# Shaping an antibody against a DUF7282 domain-containing protein

Target sequence: MAPAVEAVDQDVSNGVVSASKITAGENGWLVVHRTDAEMKPGPVVAYAPIRKGETTDVAAILQEEVASGDMLMLMIHAEAGGMKTGVFEYTLGATEDGPIKPDGKLVMTTITAQ

Starting antibody Fv: VH: EVQLQQSGAELVKPGASVKLSCTASGFNIANYYMHWVKQRPEQGLEWIGRIYPYDGSIKYDPKFQGKATITADTSSNTAYLQLSSLTSEDTAVYYCARNFYLKYWGQGTTLTVSS VL: DIVLTQSQKFMSTSVGDRVSVTCKASQNVENFLAWYQQKPGQSPKALIYSASSRYSGVPDRFTGSGSGTDFTLTISNVQSEDLAEYFCQQAKSSPYTFGGGTKLEIK

Predicted starting complex, target first:
Amino acid sequence: MAPAVEAVDQDVSNGVVSASKITAGENGWLVVHRTDAEMKPGPVVAYAPIRKGETTDVAAILQEEVASGDMLMLMIHAEAGGMKTGVFEYTLGATEDGPIKPDGKLVMTTITAQ
Amino acid sequence: EVQLQQSGAELVKPGASVKLSCTASGFNIANYYMHWVKQRPEQGLEWIGRIYPYDGSIKYDPKFQGKATITADTSSNTAYLQLSSLTSEDTAVYYCARNFYLKYWGQGTTLTVSS
Amino acid sequence: DIVLTQSQKFMSTSVGDRVSVTCKASQNVENFLAWYQQKPGQSPKALIYSASSRYSGVPDRFTGSGSGTDFTLTISNVQSEDLAEYFCQQAKSSPYTFGGGTKLEIK
Repeated sequence: MAPAVEAVDQDVSNGVVSASKITAGENGWLVVHRTDAEMKPGPVVAYAPIRKGETTDVAAILQEEVASGDMLMLMIHAEAGGMKTGVFEYTLGATEDGPIKPDGKLVMTTITAQ
Repeated sequence: EVQLQQSGAELVKPGASVKLSCTASGFNIANYYMHWVKQRPEQGLEWIGRIYPYDGSIKYDPKFQGKATITADTSSNTAYLQLSSLTSEDTAVYYCARNFYLKYWGQGTTLTVSS
Repeated sequence: DIVLTQSQKFMSTSVGDRVSVTCKASQNVENFLAWYQQKPGQSPKALIYSASSRYSGVPDRFTGSGSGTDFTLTISNVQSEDLAEYFCQQAKSSPYTFGGGTKLEIK
């Protein structure tokens, strides 16, 4: 089953952003980046662990305020490199817990905060 | 509270340069697009460009390439717009704004270029 | 560059009326369109993002609609404080251009 992230535009004023469904080929992370209409991944603002298989209603706690109109990219990252301890270790350009690219493409979706 | 405080009005001579500032409070500019917008009464609003201090990238409208230089200083939480080789066409109000959809705007800086 | 055309430069109306401000994009911008209100002597104020979503605190008499290339800001039950200039802006691709503006006068 191909990896995928499903999410919709949603109110995030309570500090939580949710994917309605995640399909993962292996254990990893849901990672939430700031983005824009050109789909450039920006800083990480939330993350949550995900398990192999299909999971519904995966919520991530926002580490900073996200205003109405801000765009977010929900993306699957690997649990690879680093310590493999269930601790998220990604930084921009790092190999630890970086994005998966099963066909050379990011597995992601974008939403606009309401 | 998110605020963008812009530097005061400027009166400058043609041919000179000027550097306008936009200081943020209530957020860290390192994590946001910071935009500059020009307004003249008969020309409306013109997007000049933006800086993304997170990765240092800058984009300009081609009309302002060579005229405008956008920088940011994350230690002072301030974005800058430098305008060079000033002419009367540069007389305008200049705004800074935050976010993808310019939700937060500074109060504007009036620049007058006069001989 | 994506050109945004607001064909009506000036509009005159009365309190209680319904008015529509149009914005046409030269290329498909999907729903990446915003509307701003600028009252005399003030900075622009964001009203609508994503073509139809209102910011908190914006009265519900302001309605954004449209997608692709044709967009409308509708003001129902116009109030005297709605005297302003209204601008659209596309956020699809750089340069993030504005429409030319529509000045709304209240009789």

The site includes a target loop with acidic D36 and E38, nearby R34 and P43, and a patch around S68, G69, M71 and T112. Antibody residues carry H: for heavy chain or L: for light chain, target residues have no prefix, and numbering is sequential along each chain. All structures and binding effects here are computed, and only experiments could confirm them.

## The heavy-chain loops and their neighbors

What do H:N31->Y and H:F100->M do together? The pair is computed to be strongly unfavorable. Originally, H:N31 grazes R34, P43 and E64, while H:F100 in CDR-H3 rests against D36, A37 and M71. The variant cannot be placed reliably, and neither swap can be singled out.

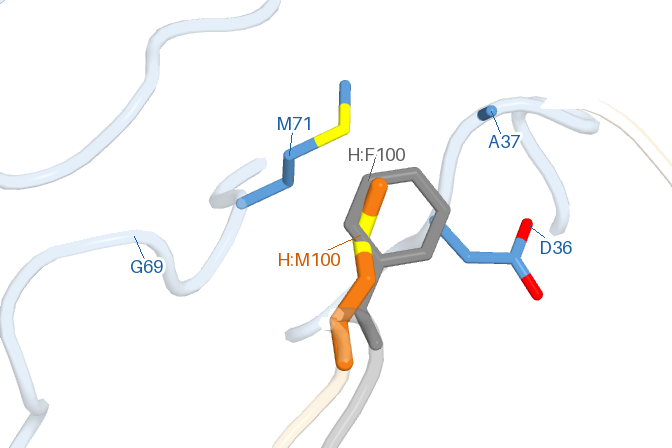
H:F100->M near D36, A37, G69 and M71, with the old side chain gray, the new one orange and target residues blue. Only one of the repeated predictions is pictured each time, with dashes for its possible hydrogen bonds; the discussion ignores those that don't recur across predictions.

How does H:Y52->E fare in CDR-H2? It is computed to be unfavorable. The tyrosine lies against G42 and P43. No dependable pose emerges for glutamate, but a charged group is plausibly a poor substitute for a ring on this uncharged surface.

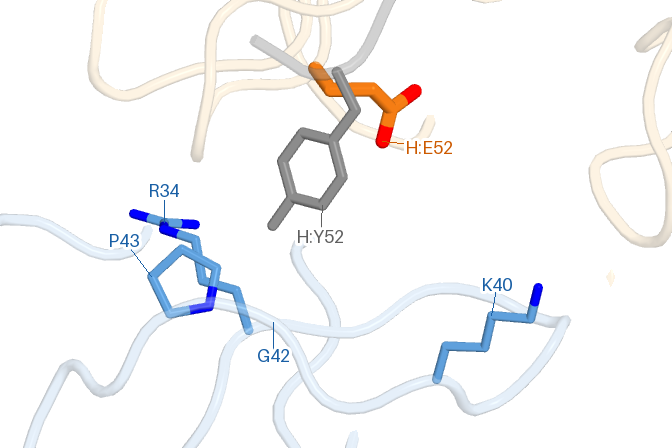
H:Y52->E near R34, K40, G42 and P43.

What if H:N31->Y comes with H:K59->Y? The computed effect is strongly unfavorable. This design enlarges a peripheral residue and removes the charge that H:K59 pairs with E38. Either could matter, and the new binding arrangement is uncertain.

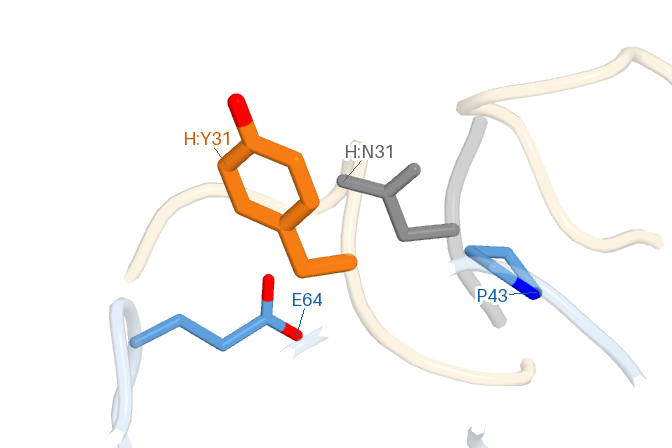
H:N31->Y beside P43 and E64.

Does H:Y101->K suit CDR-H3? The swap is computed to be highly unfavorable. Tyrosine covers G69, where the absence of a side chain lets a ring approach the backbone. Flexible, charged lysine probably covers it poorly, though its position is unresolved.

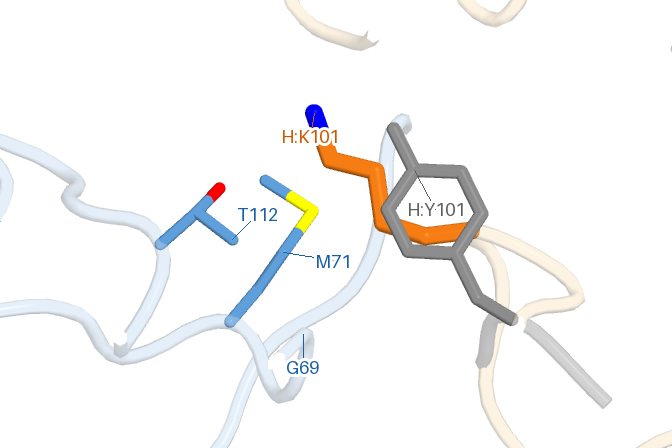
H:Y101->K near G69, M71 and T112.

What follows from H:D55->W, H:K103->T and L:Y49->H? Together they are computed to be unfavorable. Beforehand, H:D55 forms a salt bridge with K40, and H:K103 brushes A67 and S68. The framework residue L:Y49 covers S68, G69 and T112 and hydrogen-bonds to the A113 backbone. With no trustworthy model of the new complex, the cause stays open.

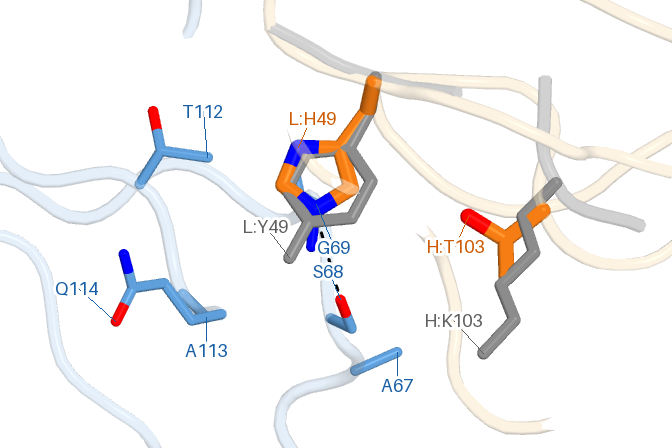
L:Y49->H and H:K103->T with A67, S68, G69, T112, A113 and Q114.

## Around the acidic loop

What about H:Y32->F, H:Y33->F and H:F100->M? This combination is computed to be favorable, and all three swaps carry forward. The CDR-H1 rings still lie against R34 and D36, respectively, but lose their hydrogen bonds to them. Methionine, flexible and nonpolar, keeps the contacts with D36, A37 and M71. Meanwhile, target K40 trades a hydrogen bond with H:S57 for packing against H:Y52. These contacts do not clearly explain the gain.

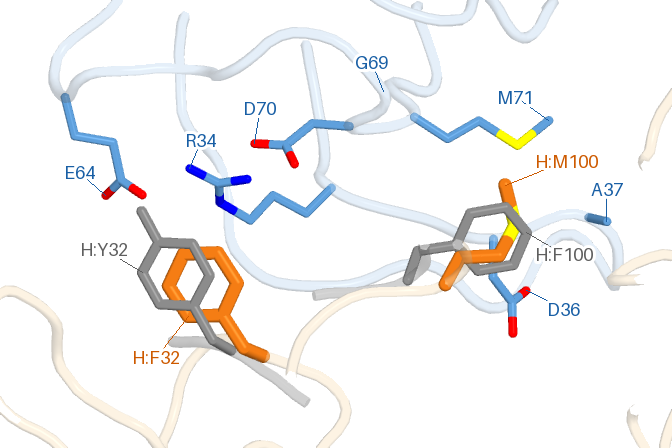
H:F100->M and H:Y32->F with R34, D36, A37, E64, G69, D70 and M71.

How does L:Y96->H in CDR-L3 affect this design? It is computed to be strongly favorable and joins the best design so far. Tyrosine hydrogen-bonds to E38, whereas histidine hardly reaches it. L:S94 gains a hydrogen bond to E38, and L:Y49 loses its bond to A113. The smaller ring may let E38 settle differently, although the size of the gain is hard to explain.

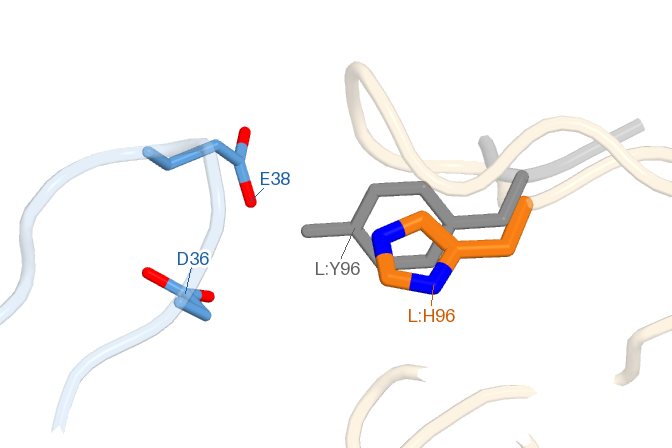
L:Y96->H near D36 and E38.

What does H:N31->Y do alone? It is computed to be strongly unfavorable. Asparagine now sits against P43, and the tyrosine variant finds no reliable placement. The ring may be too bulky here, which could also account for the earlier designs containing it.

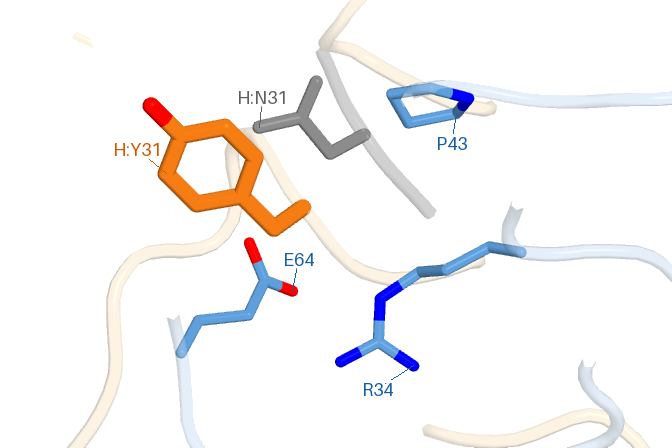
H:N31->Y with R34, P43 and E64.

How do H:F33->N and H:Y54->I fare? The result is computed to be highly unfavorable. H:F33 contacts D36 and K40, while H:Y54 spreads over G42, P43 and L92. Smaller side chains presumably give up surface coverage, but the resulting pose is too uncertain to tell.

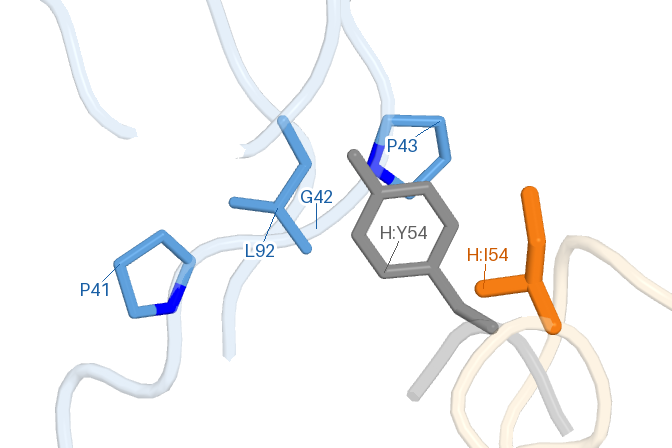
H:Y54->I, overlaid on the earlier design's pose, near P41, G42, P43 and L92.

And H:K59->Y by itself? This CDR-H2 swap is computed to be unfavorable. Lysine forms a salt bridge with E38, while tyrosine makes no lasting target contact. That suggests the positive charge is useful here.

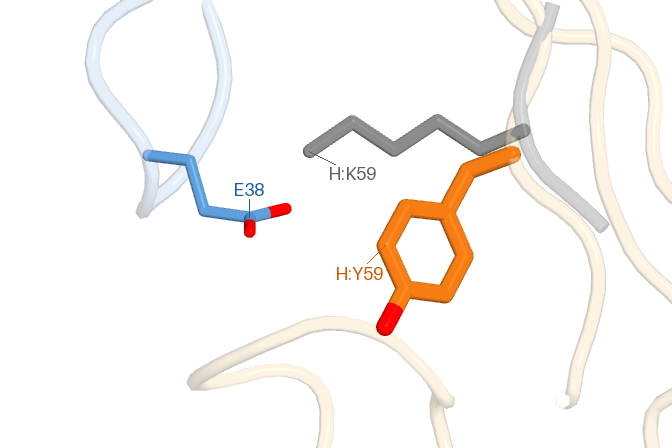
H:K59->Y beside E38.

What happens with H:F32->Y and H:F33->K? The pair is computed to be favorable, and both enter the best design so far. The restored H:Y32 stays against R34 and hydrogen-bonds to R34 and E64. H:K33 keeps the packing against D36, gives up that against K40, and forms salt bridges with D36 and E38.

Nearby, H:R50 gains a salt bridge to E38 and H:Y54 a hydrogen bond to the G42 backbone, while H:Y52 leaves K40 and G42 and L:S53 loses its bond to Q114. A better charge match to the acidic loop is a plausible reason for the gain, but neither swap is isolated.

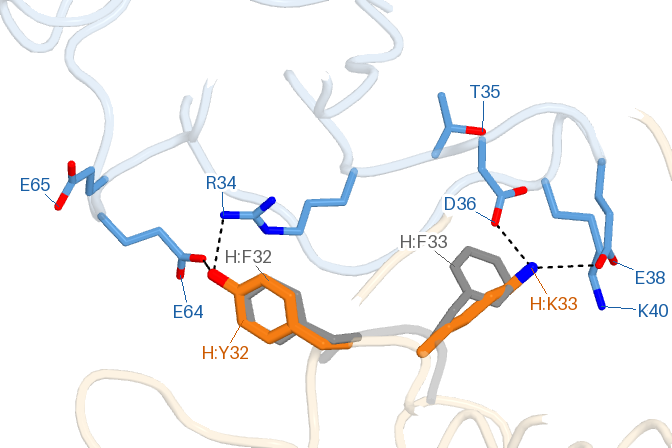
H:F33->K and H:F32->Y with R34, T35, D36, E38, K40, E64 and E65.

## The light-chain framework and the heavy-chain contacts

Does L:Y49->R suit the patch around G69? It is computed to be strongly unfavorable. Arginine keeps G69 and hydrogen-bonds to the A113 backbone, but loses tyrosine's packing against S68 and T112. H:Y101 also leaves G69, and L:Y55 leaves S68. The ring appears to support a cluster of contacts that the new bond cannot replace.

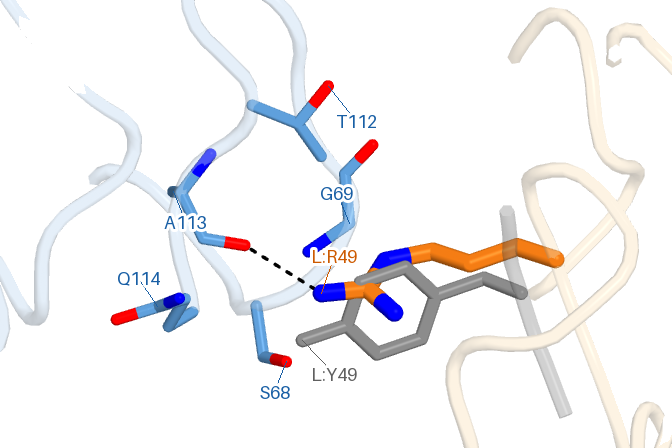
L:Y49->R near S68, G69, T112, A113 and Q114.

What comes of H:K33->R, H:R50->Q and L:Y49->F? The set is computed to be highly unfavorable. H:R33 pairs with D36 but not E38, and neutral H:Q50 also loses the bridge to E38. L:F49 preserves the ring's contacts and adds Q114, to which L:S53 bonds again. Lost charge pairing at E38 is the likelier cause, though the swaps cannot be separated.

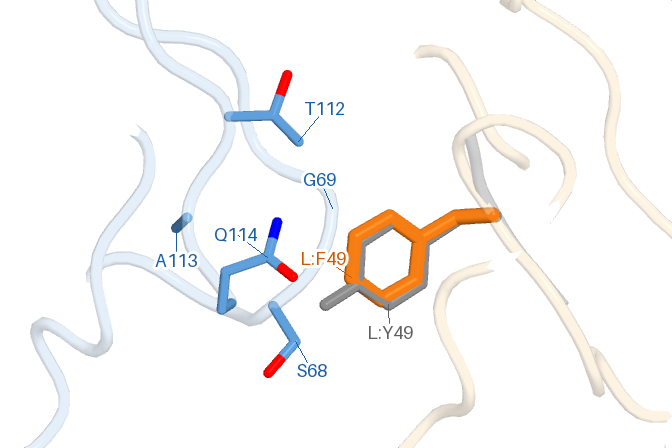
L:Y49->F with S68, G69, T112, A113 and Q114.

How about H:K33->G, H:N99->L and L:Y49->N? Their computed effect is strongly unfavorable. They remove the charge facing D36 and E38, the amide that hydrogen-bonds to D70, and the ring over S68, G69 and T112. No credible pose shows which loss matters most.

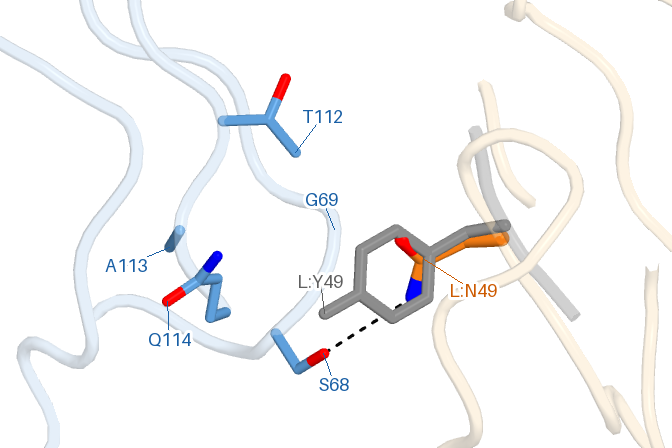
L:Y49->N near S68, G69, T112, A113 and Q114.

What does H:N31->L change in CDR-H1? The swap is computed to be unfavorable. Leucine rests against P43 as asparagine does, but H:K33 loses its packing against D36. Taken with the tyrosine results, this suggests that position H:31 prefers a small, polar side chain.

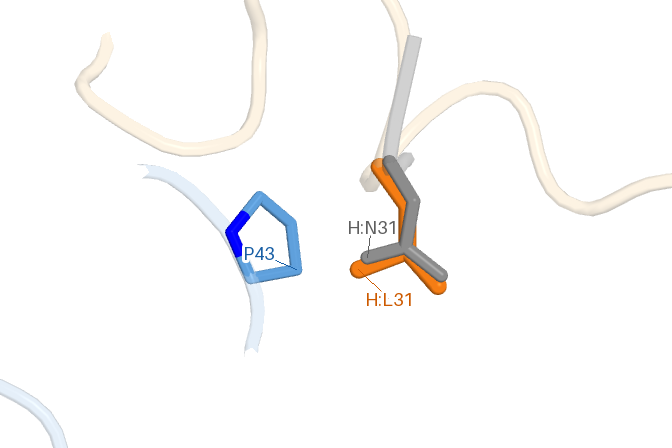
H:N31->L beside P43.

How does the interface respond to H:Y32->A and H:M100->L? This design is computed to be strongly unfavorable. Alanine no longer reaches R34 or E64, and branched leucine keeps M71 but loses D36. H:K33 also stops packing against D36, and both it and H:R50 lose their bridges to E38. One or both replaced residues may help hold those charges in position.

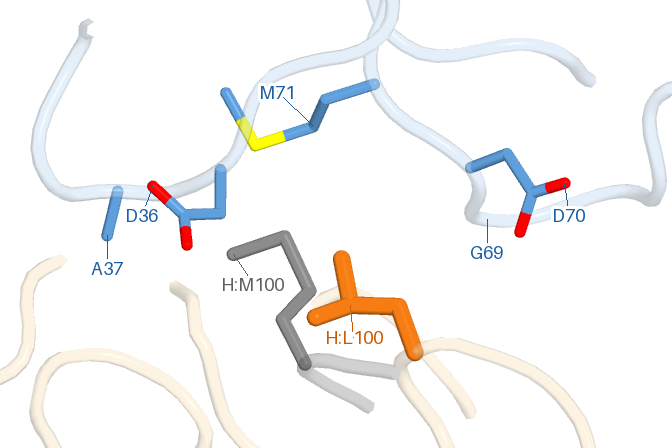
H:M100->L near D36, A37, G69, D70 and M71.

What if H:K33->N accompanies L:Y49->M and L:Y55->N? The combination is computed to be highly unfavorable. It takes away the lysine paired with D36 and E38, along with the light-chain rings that meet at S68. Both regions may suffer, but the new contacts cannot be modelled reliably.

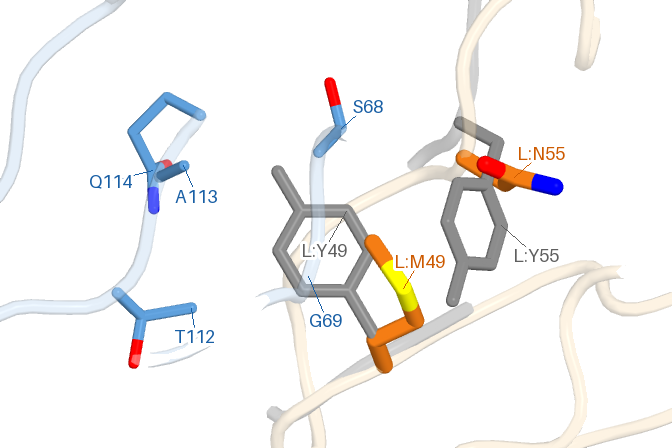
L:Y49->M and L:Y55->N, overlaid on the earlier design's pose, with S68, G69, T112, A113 and Q114.

What is the effect of H:Y32->H? It is computed to be roughly neutral, so tyrosine stays. Histidine still lies against R34 but lacks the hydrogen bonds to R34 and E64. Elsewhere, H:R98 gains a salt bridge with D70, and H:K33 loses its packing against D36. As phenylalanine also appears here in a favorable design, the ring may matter more than the hydroxyl.

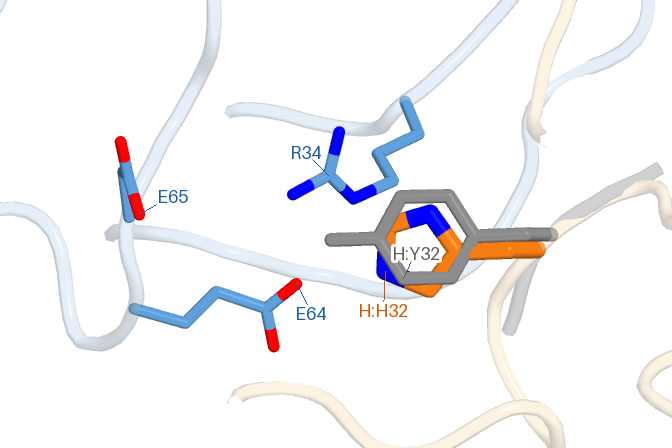
H:Y32->H near R34, E64 and E65.

## The whole interface

The best design overall carries H:Y33->K, H:F100->M and L:Y96->H, with H:Y32 back to its starting identity. It is computed to be far more favorable than the start, and its interface is predicted with confidence.

Final design: VH: EVQLQQSGAELVKPGASVKLSCTASGFNIANYKMHWVKQRPEQGLEWIGRIYPYDGSIKYDPKFQGKATITADTSSNTAYLQLSSLTSEDTAVYYCARNMYLKYWGQGTTLTVSS VL: DIVLTQSQKFMSTSVGDRVSVTCKASQNVENFLAWYQQKPGQSPKALIYSASSRYSGVPDRFTGSGSGTDFTLTISNVQSEDLAEYFCQQAKSSPHTFGGGTKLEIK

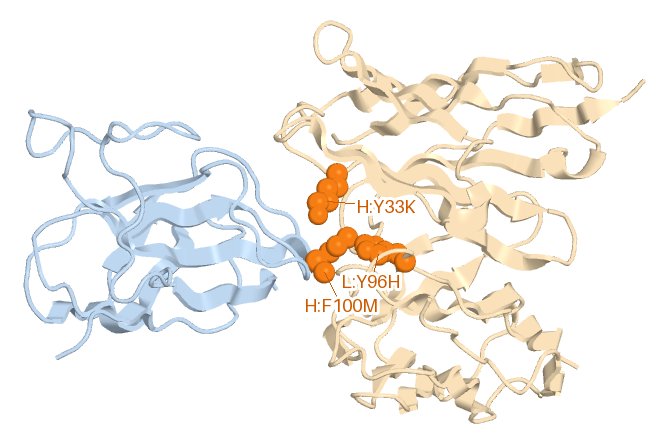
The final complex, with the target pale blue, the antibody pale orange and side chains that differ from the start as orange spheres.

The predictions favor positive charge facing the acidic loop: H:K33 at D36 and E38, with H:R50 and H:K59 also at E38. Nearby, they prefer histidine to tyrosine at L:96 and accommodate flexible H:M100 against D36 and M71, while polar H:N99 bonds to D70.

Around these charges, they favor keeping aromatic rings: H:32 against R34, H:Y52 and H:Y54 near the G42 and P43 stretch, and H:Y101, L:Y49 and L:Y55 over the patch at S68 and G69. Support for several positions, including H:33, H:50, H:54, H:99, H:100 and L:55, comes only from combined swaps and modelled contacts. The predictions argue against enlarging H:N31, removing the positive partners of E38, or replacing the rings at H:52, H:101 and L:49 with charged side chains.